# Substitutions in a minibinder against a Pantoea DUF1795 protein

The target was a DUF1795 domain-containing protein from Pantoea.

Target sequence: MNNTLLCVEGTLHFNEDVRTQYINIVMFKTGQQITINRSPIAAGRTLAEDISQQINNAEKILNNFKLIEMEEINNGDTFTDSIKVIYTFSPGPGTANRLWQVSYACQISEDKIINFTSVYPDEVSMENEINRLHHCVTNFKMNKI

Starting binder sequence: MSDGLKIDASVSKDGKDIKLNMDIKTDEELLNAFIAEIQAEVSKALSKYELDEVYVFNAKVVFK

Predicted starting complex, target first:
Amino acid sequence: MNNTLLCVEGTLHFNEDVRTQYINIVMFKTGQQITINRSPIAAGRTLAEDISQQINNAEKILNNFKLIEMEEINNGDTFTDSIKVIYTFSPGPGTANRLWQVSYACQISEDKIINFTSVYPDEVSMENEINRLHHCVTNFKMNKI
Amino acid sequence: MSDGLKIDASVSKDGKDIKLNMDIKTDEELLNAFIAEIQAEVSKALSKYELDEVYVFNAKVVFK
């Protein structure tokens, strides 16, 4: 597969070996954000196994972590598999407030996941805005080359 | 562990550049645990502007 990397102004040049990926960040008028990032998955590993490991890692890193939901979802034919994860955590030690993170992990190939993530300041904000995230995921279309 | 994640991006609005600069101590496999930090920096970068449109940052990220 031959991907041309173009930015608006021109083409990036590197004089050295680098590892790169794209992150897309959208800020909506309500203040909600969607972050889109890509991650590898080892060949032969199921999405559920990979996400379970990611949840274990998040539990070790994040303060006061609590898993709320993990649900396999059907996104039609666009993705091989999709898993919705909701968890909460405190943004720092000694804080009482909890953030609510919703991620859709979507497997696009044998070795690649695309993640759609929003973080909300409370449960009510999540309930009000989560349909925007869901819509973006369920209407995602792969580019044709 | 890797060297971390660096994000440098900007978008123009009405002749003003809105810049997003981040340096996150994580590797690629742990990035999903740091999305709240990314979101907080985006909110901070946009805090002095009216949210009268949708803002999109497209960043190429380099892992060192």
């Amino acid at each position: 597969m031959n991907n041309t990397l173009l930015c608006v102004e021109g083409t990036l040049h590197f004089n050295e070996d680098v590892r790169t990926q794209y992150i897309n960040i959208v800020m909506f008028k309500t203040g909600q954000q969607i972050t889109i990032n890509r991650s590898p998955i080892a060949a032969g590993r199921t999405l559920a196994e990979d996400i379970s490991q990611q949840i274990n890692n998040a539990e070790k890193i994040l303060n006061n972590f609590k898993l709320i939901e993990m649900e396999e979802i059907n996104n039609g034919d666009t993705f091989t598999d999709s898993i919705k994860v909701i968890y909460t955590f405190s943004p720092g030690p000694g804080t009482a407030n909890r953030l609510w993170q919703v991620s859709y992990a979507c497997q696009i190939s044998e070795d690649k996941i695309i993640n759609f993530t929003s973080v909300y300041p409370d449960e009510v904000s999540m309930e009000n805005e989560i349909n925007r995230l869901h819509h973006c995921v369920t209407n995602f279309k792969m580019n044709k080359i | 562990m890797s060297d971390g994640l660096k994000i440098d991006a900007s978008v123009s609005k009405d002749g003003k550049d809105i810049k997003l600069n981040m340096d996150i101590k994580t590797d690629e496999e742990l990035l999903n645990a740091f999305i709240a930090e990314i979101q907080a920096e985006v909110s901070k970068a946009l805090s002095k502007y009216e949210l009268d449109e949708v803002y999109v940052f497209n960043a190429k990220v380099v892992f060192k």

All structures were modelled, and whether a substitution improved, impaired or maintained binding was computed rather than measured.

1. V42H+N58D was predicted to impair binding severely relative to the starting design, the first incumbent. Val42, in the binder's helix, had rested against target Ile25, Met27 and Gln33, while Asn58, in its third strand, had hydrogen-bonded to target Asn24. The variant could not be placed reliably, so its contacts were unknown and this result alone could not separate the substitutions.

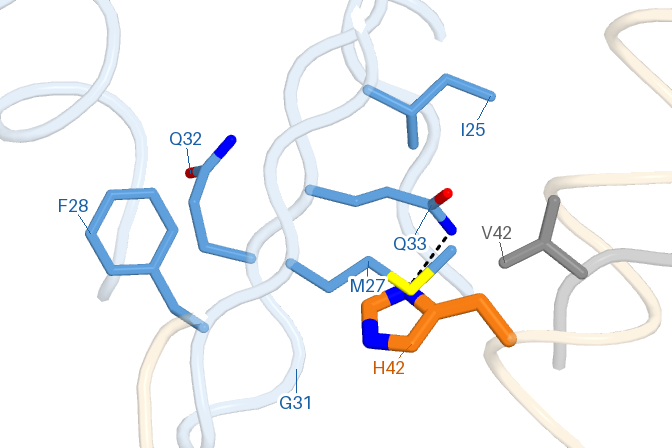
V42H near target Ile25, Met27, Phe28 and Gln33, with the old side chain gray, the new one orange and target residues blue. Throughout, dashed lines are the polar contacts of just the one model drawn; the text counts only contacts that most of the models share.

2. V42H alone was also predicted to impair binding severely, so the damage did not require N58D. Again no dependable pose emerged. A larger, more polar imidazole probably fitted poorly where valine had met the hydrophobic target side chains Ile25 and Met27.

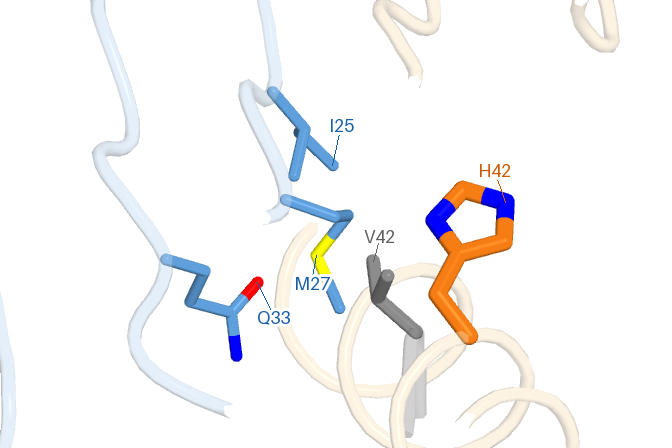
V42H with target Ile25, Met27 and Gln33.

3. V62I left predicted binding about the same. In the binder's third strand, valine had contacted target Val18, whereas isoleucine only grazed target Arg19 and Thr20. The Val18 contact therefore seemed dispensable, and the incumbent stayed.

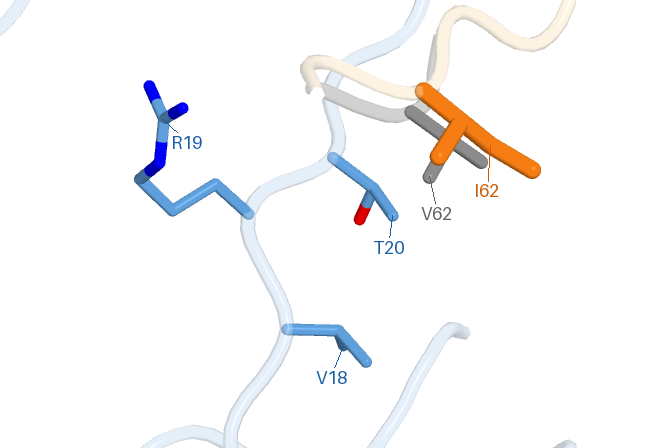
V62I beside target Val18, Arg19 and Thr20.

4. N32Q made no appreciable difference to predicted binding. The longer amide kept this helix position's hydrogen bond to target Asn37 and its backbone bond to target Gln101. It also bonded to target Ser103 and Thr117 and touched target Gln54 and Asn115. The added polar contacts may merely have repaid the cost of displacing water, and the substitution was not kept.

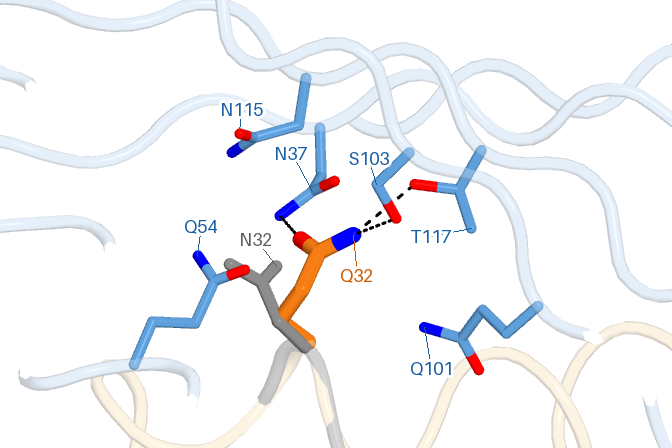
N32Q among target Asn37, Gln54, Gln101, Ser103, Asn115 and Thr117.

5. With K60E, predicted binding was essentially unchanged. Like lysine, glutamate at this third-strand position lay against target Leu5, Thr20 and Tyr22, and it added a hydrogen bond to Thr20. The site appeared to accept either charge, and the incumbent was retained.

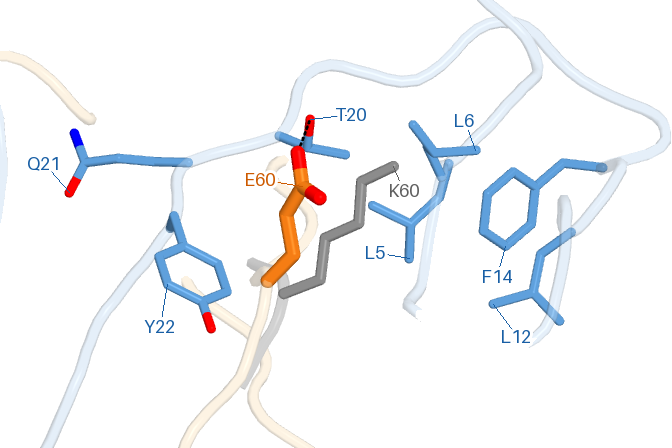
K60E near target Leu5, Thr20 and Tyr22.

6. I38R+K60Y was predicted to impair binding greatly. Binder Ile38, in the helix, had packed against target Ile25, and binder Lys60 against target Leu5, Thr20 and Tyr22. The variant's placement was too uncertain to give new contacts. Burying arginine's charge beside Ile25 was a plausible cause, but neither substitution was tested alone.

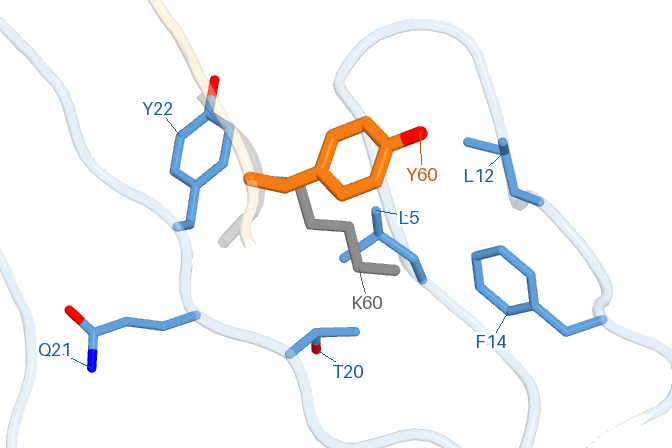
K60Y near target Leu5, Thr20 and Tyr22.

7. N32S+A33M was predicted to bind about as well as the incumbent and was not adopted. In the binder's helix, Ser32 kept the backbone bond to target Gln101 but lost the bond to target Asn37. Binder Ala33 had only brushed target Ile61, Leu62 and Tyr87, whereas methionine reached Gln54, Ala58 and Ile61 on the target's helix. A gain may have offset a loss, or neither may have mattered much.

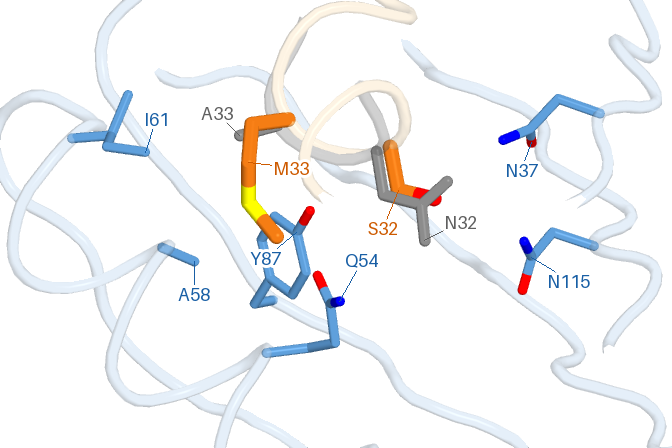
N32S+A33M with target Asn37, Gln54, Ala58 and Ile61.

8. For F57S+F63K, the prediction was sharply impaired binding. Both phenylalanines belonged to the binder's third strand, with Phe57 paired backbone to backbone with target Ile25 and Phe63 with target Arg19. The Phe63 ring also lay against target Arg19 and Gln21. No trustworthy pose was obtained. Serine and lysine can make the same backbone bonds, so lost aromatic packing at either or both positions was a likelier explanation.

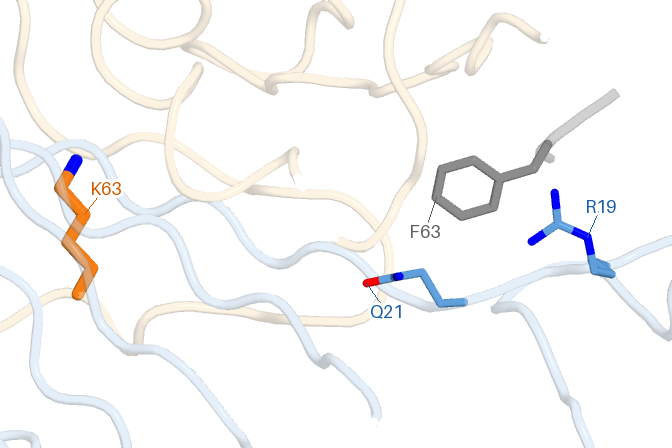
F63K beside target Arg19 and Gln21, with the variant superimposed on the earlier design's pose.

9. Y55H was predicted to impair binding. Binder Tyr55, in the third strand, had formed a backbone-to-backbone hydrogen bond with target Met27, which histidine could in principle retain. The variant's position on the target was uncertain, and the contacts did not explain the loss.

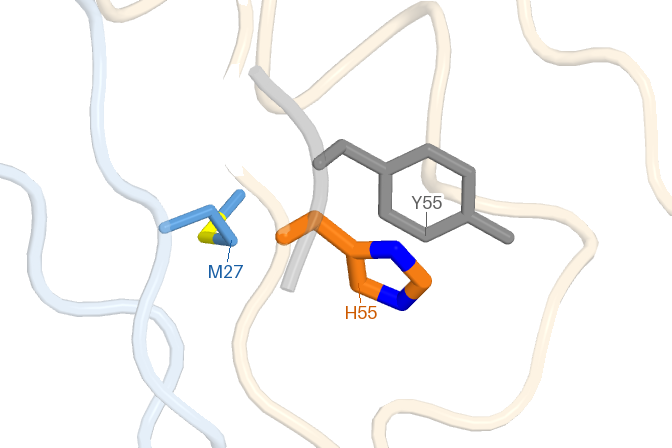
Y55H next to target Met27.

10. A36S had little effect on predicted binding. Serine sat against target Phe89 and Val119 just as alanine had, suggesting that this helix position had room for a hydroxyl but gained nothing from it. The incumbent stood.

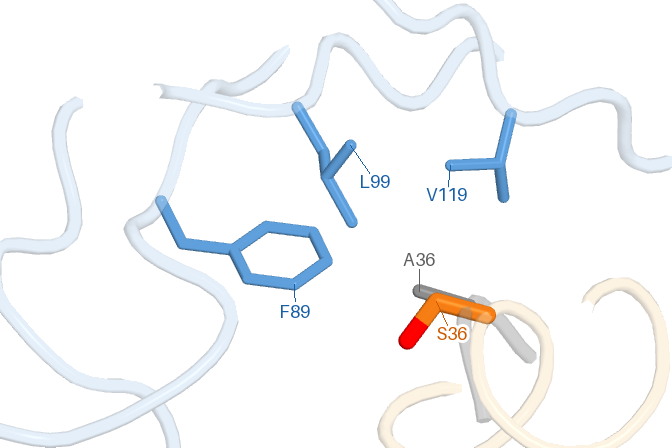
A36S with target Phe89, Leu99 and Val119.

11. Predicted binding held roughly level with Q39N. In the binder's helix, glutamine had engaged target Gln33 and Val119 through packing and hydrogen bonds. The shorter asparagine lost Val119, stayed against Gln33, and formed side-chain bonds to target Gln33 and Thr35. The exchange appeared even and was not carried forward.

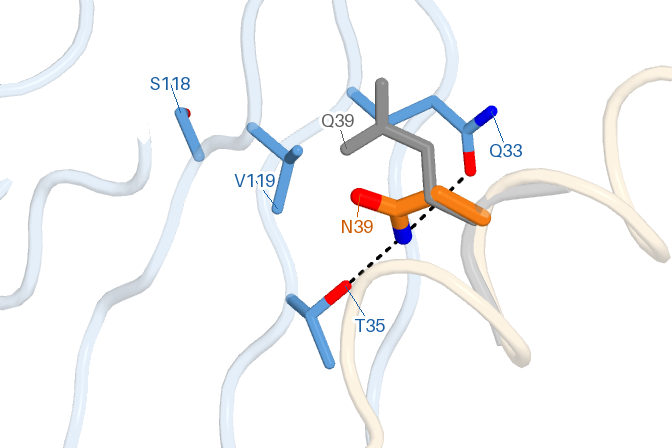
Q39N among target Gln33, Thr35, Ser118 and Val119.

12. A33F was predicted to improve binding greatly, and this variant became the incumbent. Where alanine had scarcely reached the target, phenylalanine lay against Asn57, Ala58 and Ile61 of the target's helix. Binder Ile38 also gained contact with target Ile23, although binder Glu28 lost its bond to target Gln21. Binder Gln39 gained bonds to target Thr35 and Thr117, but these had also appeared in neutral variants. The rigid ring probably covered this largely nonpolar patch better than the flexible methionine of variant 7, though N32S complicated that comparison.

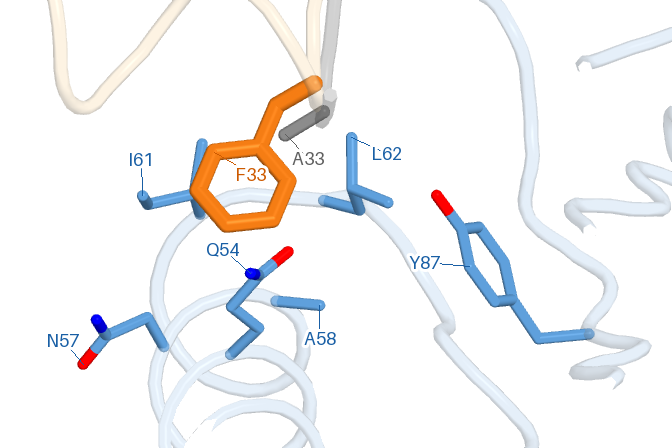
A33F with target Asn57, Ala58, Ile61, Leu62 and Tyr87.

13. E29K, made on the A33F incumbent, was predicted to impair binding severely. Neither residue at this helix position made a stable target contact. Elsewhere, binder Gln39 lost its bonds to target Thr35 and Thr117, and packing around target Ile23 shifted. These changes did not clearly explain so large an effect. The charge reversal may have disturbed the helix or longer-range electrostatics.

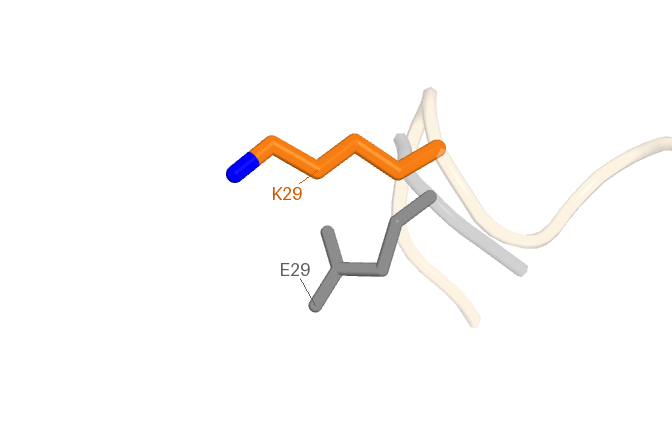
E29K, with no target residue close enough to be drawn.

14. S43K+K60E brought a large predicted impairment. Binder Ser43, in the helix, had hydrogen-bonded to target Gln33, which lysine only skimmed. Binder Glu60 kept lysine's contact with target Tyr22 and added target Leu5. Because K60E alone had been neutral, suspicion fell on S43K, although that earlier test was made on a design without Phe33.

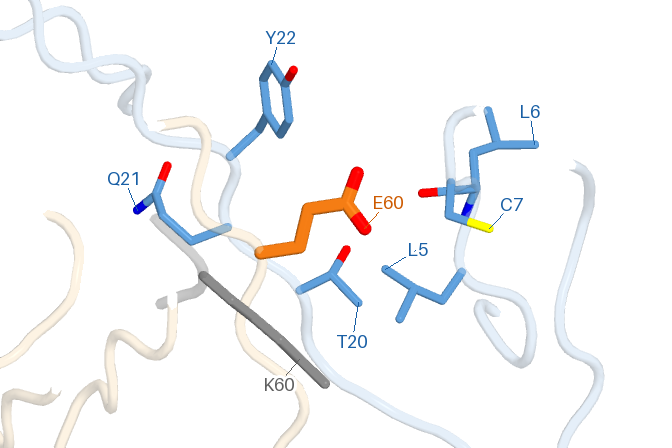
K60E alongside target Leu5, Thr20 and Tyr22.

15. L30N was predicted to impair binding. Leucine at this helix position had only lightly touched target Ile61 in the incumbent, and asparagine contacted it more fully. However, binder Ile38 lost target Ile23, and binder Gln39 lost its bonds to target Thr35 and Thr117. Asparagine's polarity and weaker helix preference may have outweighed the closer contact.

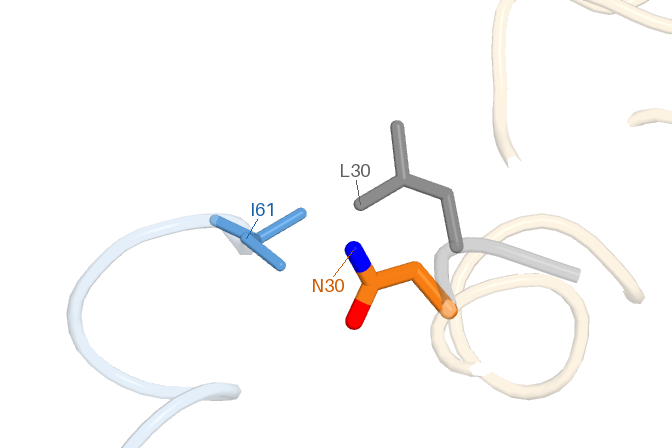
L30N next to target Ile61.

16. K25F+A36G was predicted to improve binding, and both substitutions were kept. Position 25, in the binder's second strand, had no lasting target contact before or after. In the helix, Ala36 had rested on target Phe89 and Val119, whereas glycine merely grazed Val119. Meanwhile binder Phe33 gained contact with target Leu62, and binder Ile35 with target Val119. Removing the methyl may have let the helix settle, or Phe25 may have stabilized the binder, but neither effect was isolated.

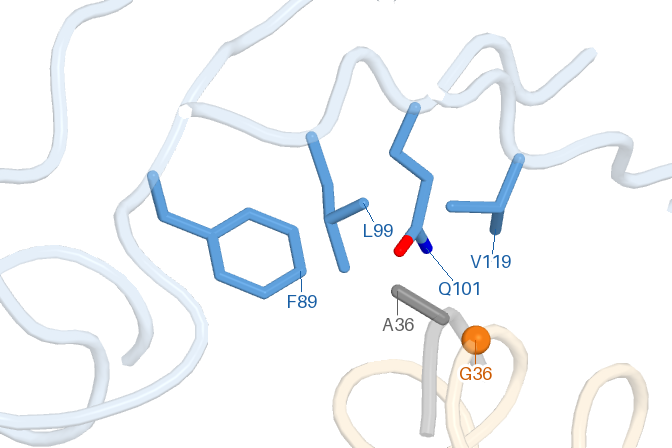
A36G with target Phe89, Leu99, Gln101 and Val119.

The best design carried K25F+A33F+A36G and was predicted to bind far better than the starting design, with a confidently modelled interface.

Final binder sequence: MSDGLKIDASVSKDGKDIKLNMDIFTDEELLNFFIGEIQAEVSKALSKYELDEVYVFNAKVVFK

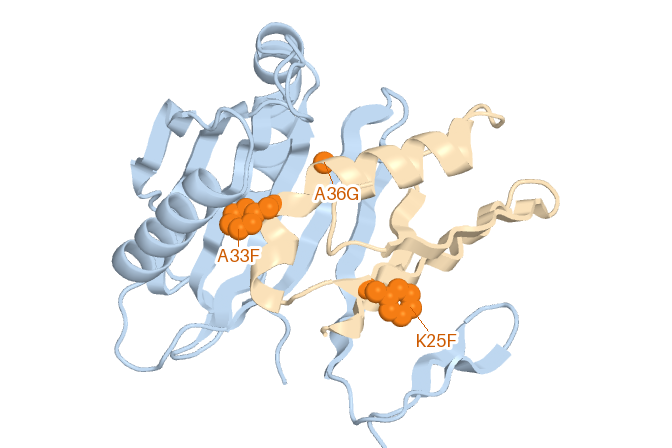
The final complex, with the target pale blue, the binder pale orange and the side chains that differ from the start as orange spheres.

The predictions favored a binder that paired a strand with the target's sheet and laid a helix against its face. Binder Tyr55, Phe57, Ala59, Val61 and Phe63 made backbone bonds to target Met27, Ile25, Ile23, Gln21 and Arg19, respectively. Keeping Tyr55 and the Phe57/Phe63 pair was favored, while positions 60 and 62 tolerated glutamate and isoleucine, respectively.

In the binder's helix, the clearest predicted gain came from an aromatic ring at position 33, facing target Ala58 and Ile61. Hydrophobic Leu31, Ile35, Val42 and Leu46 supplied further packing, and small residues suited position 36. On the polar side, binder Glu28 formed a salt bridge with target Arg19, and Asn32, Gln39 and Ser43 provided hydrogen bonds, though extra bonds at position 32 brought no predicted benefit.

The predictions argued against histidine at binder positions 42 or 55, lysine at 29 and asparagine at 30. Arginine at 38 and lysine at 43 also looked unfavorable, but each was tested only alongside another substitution.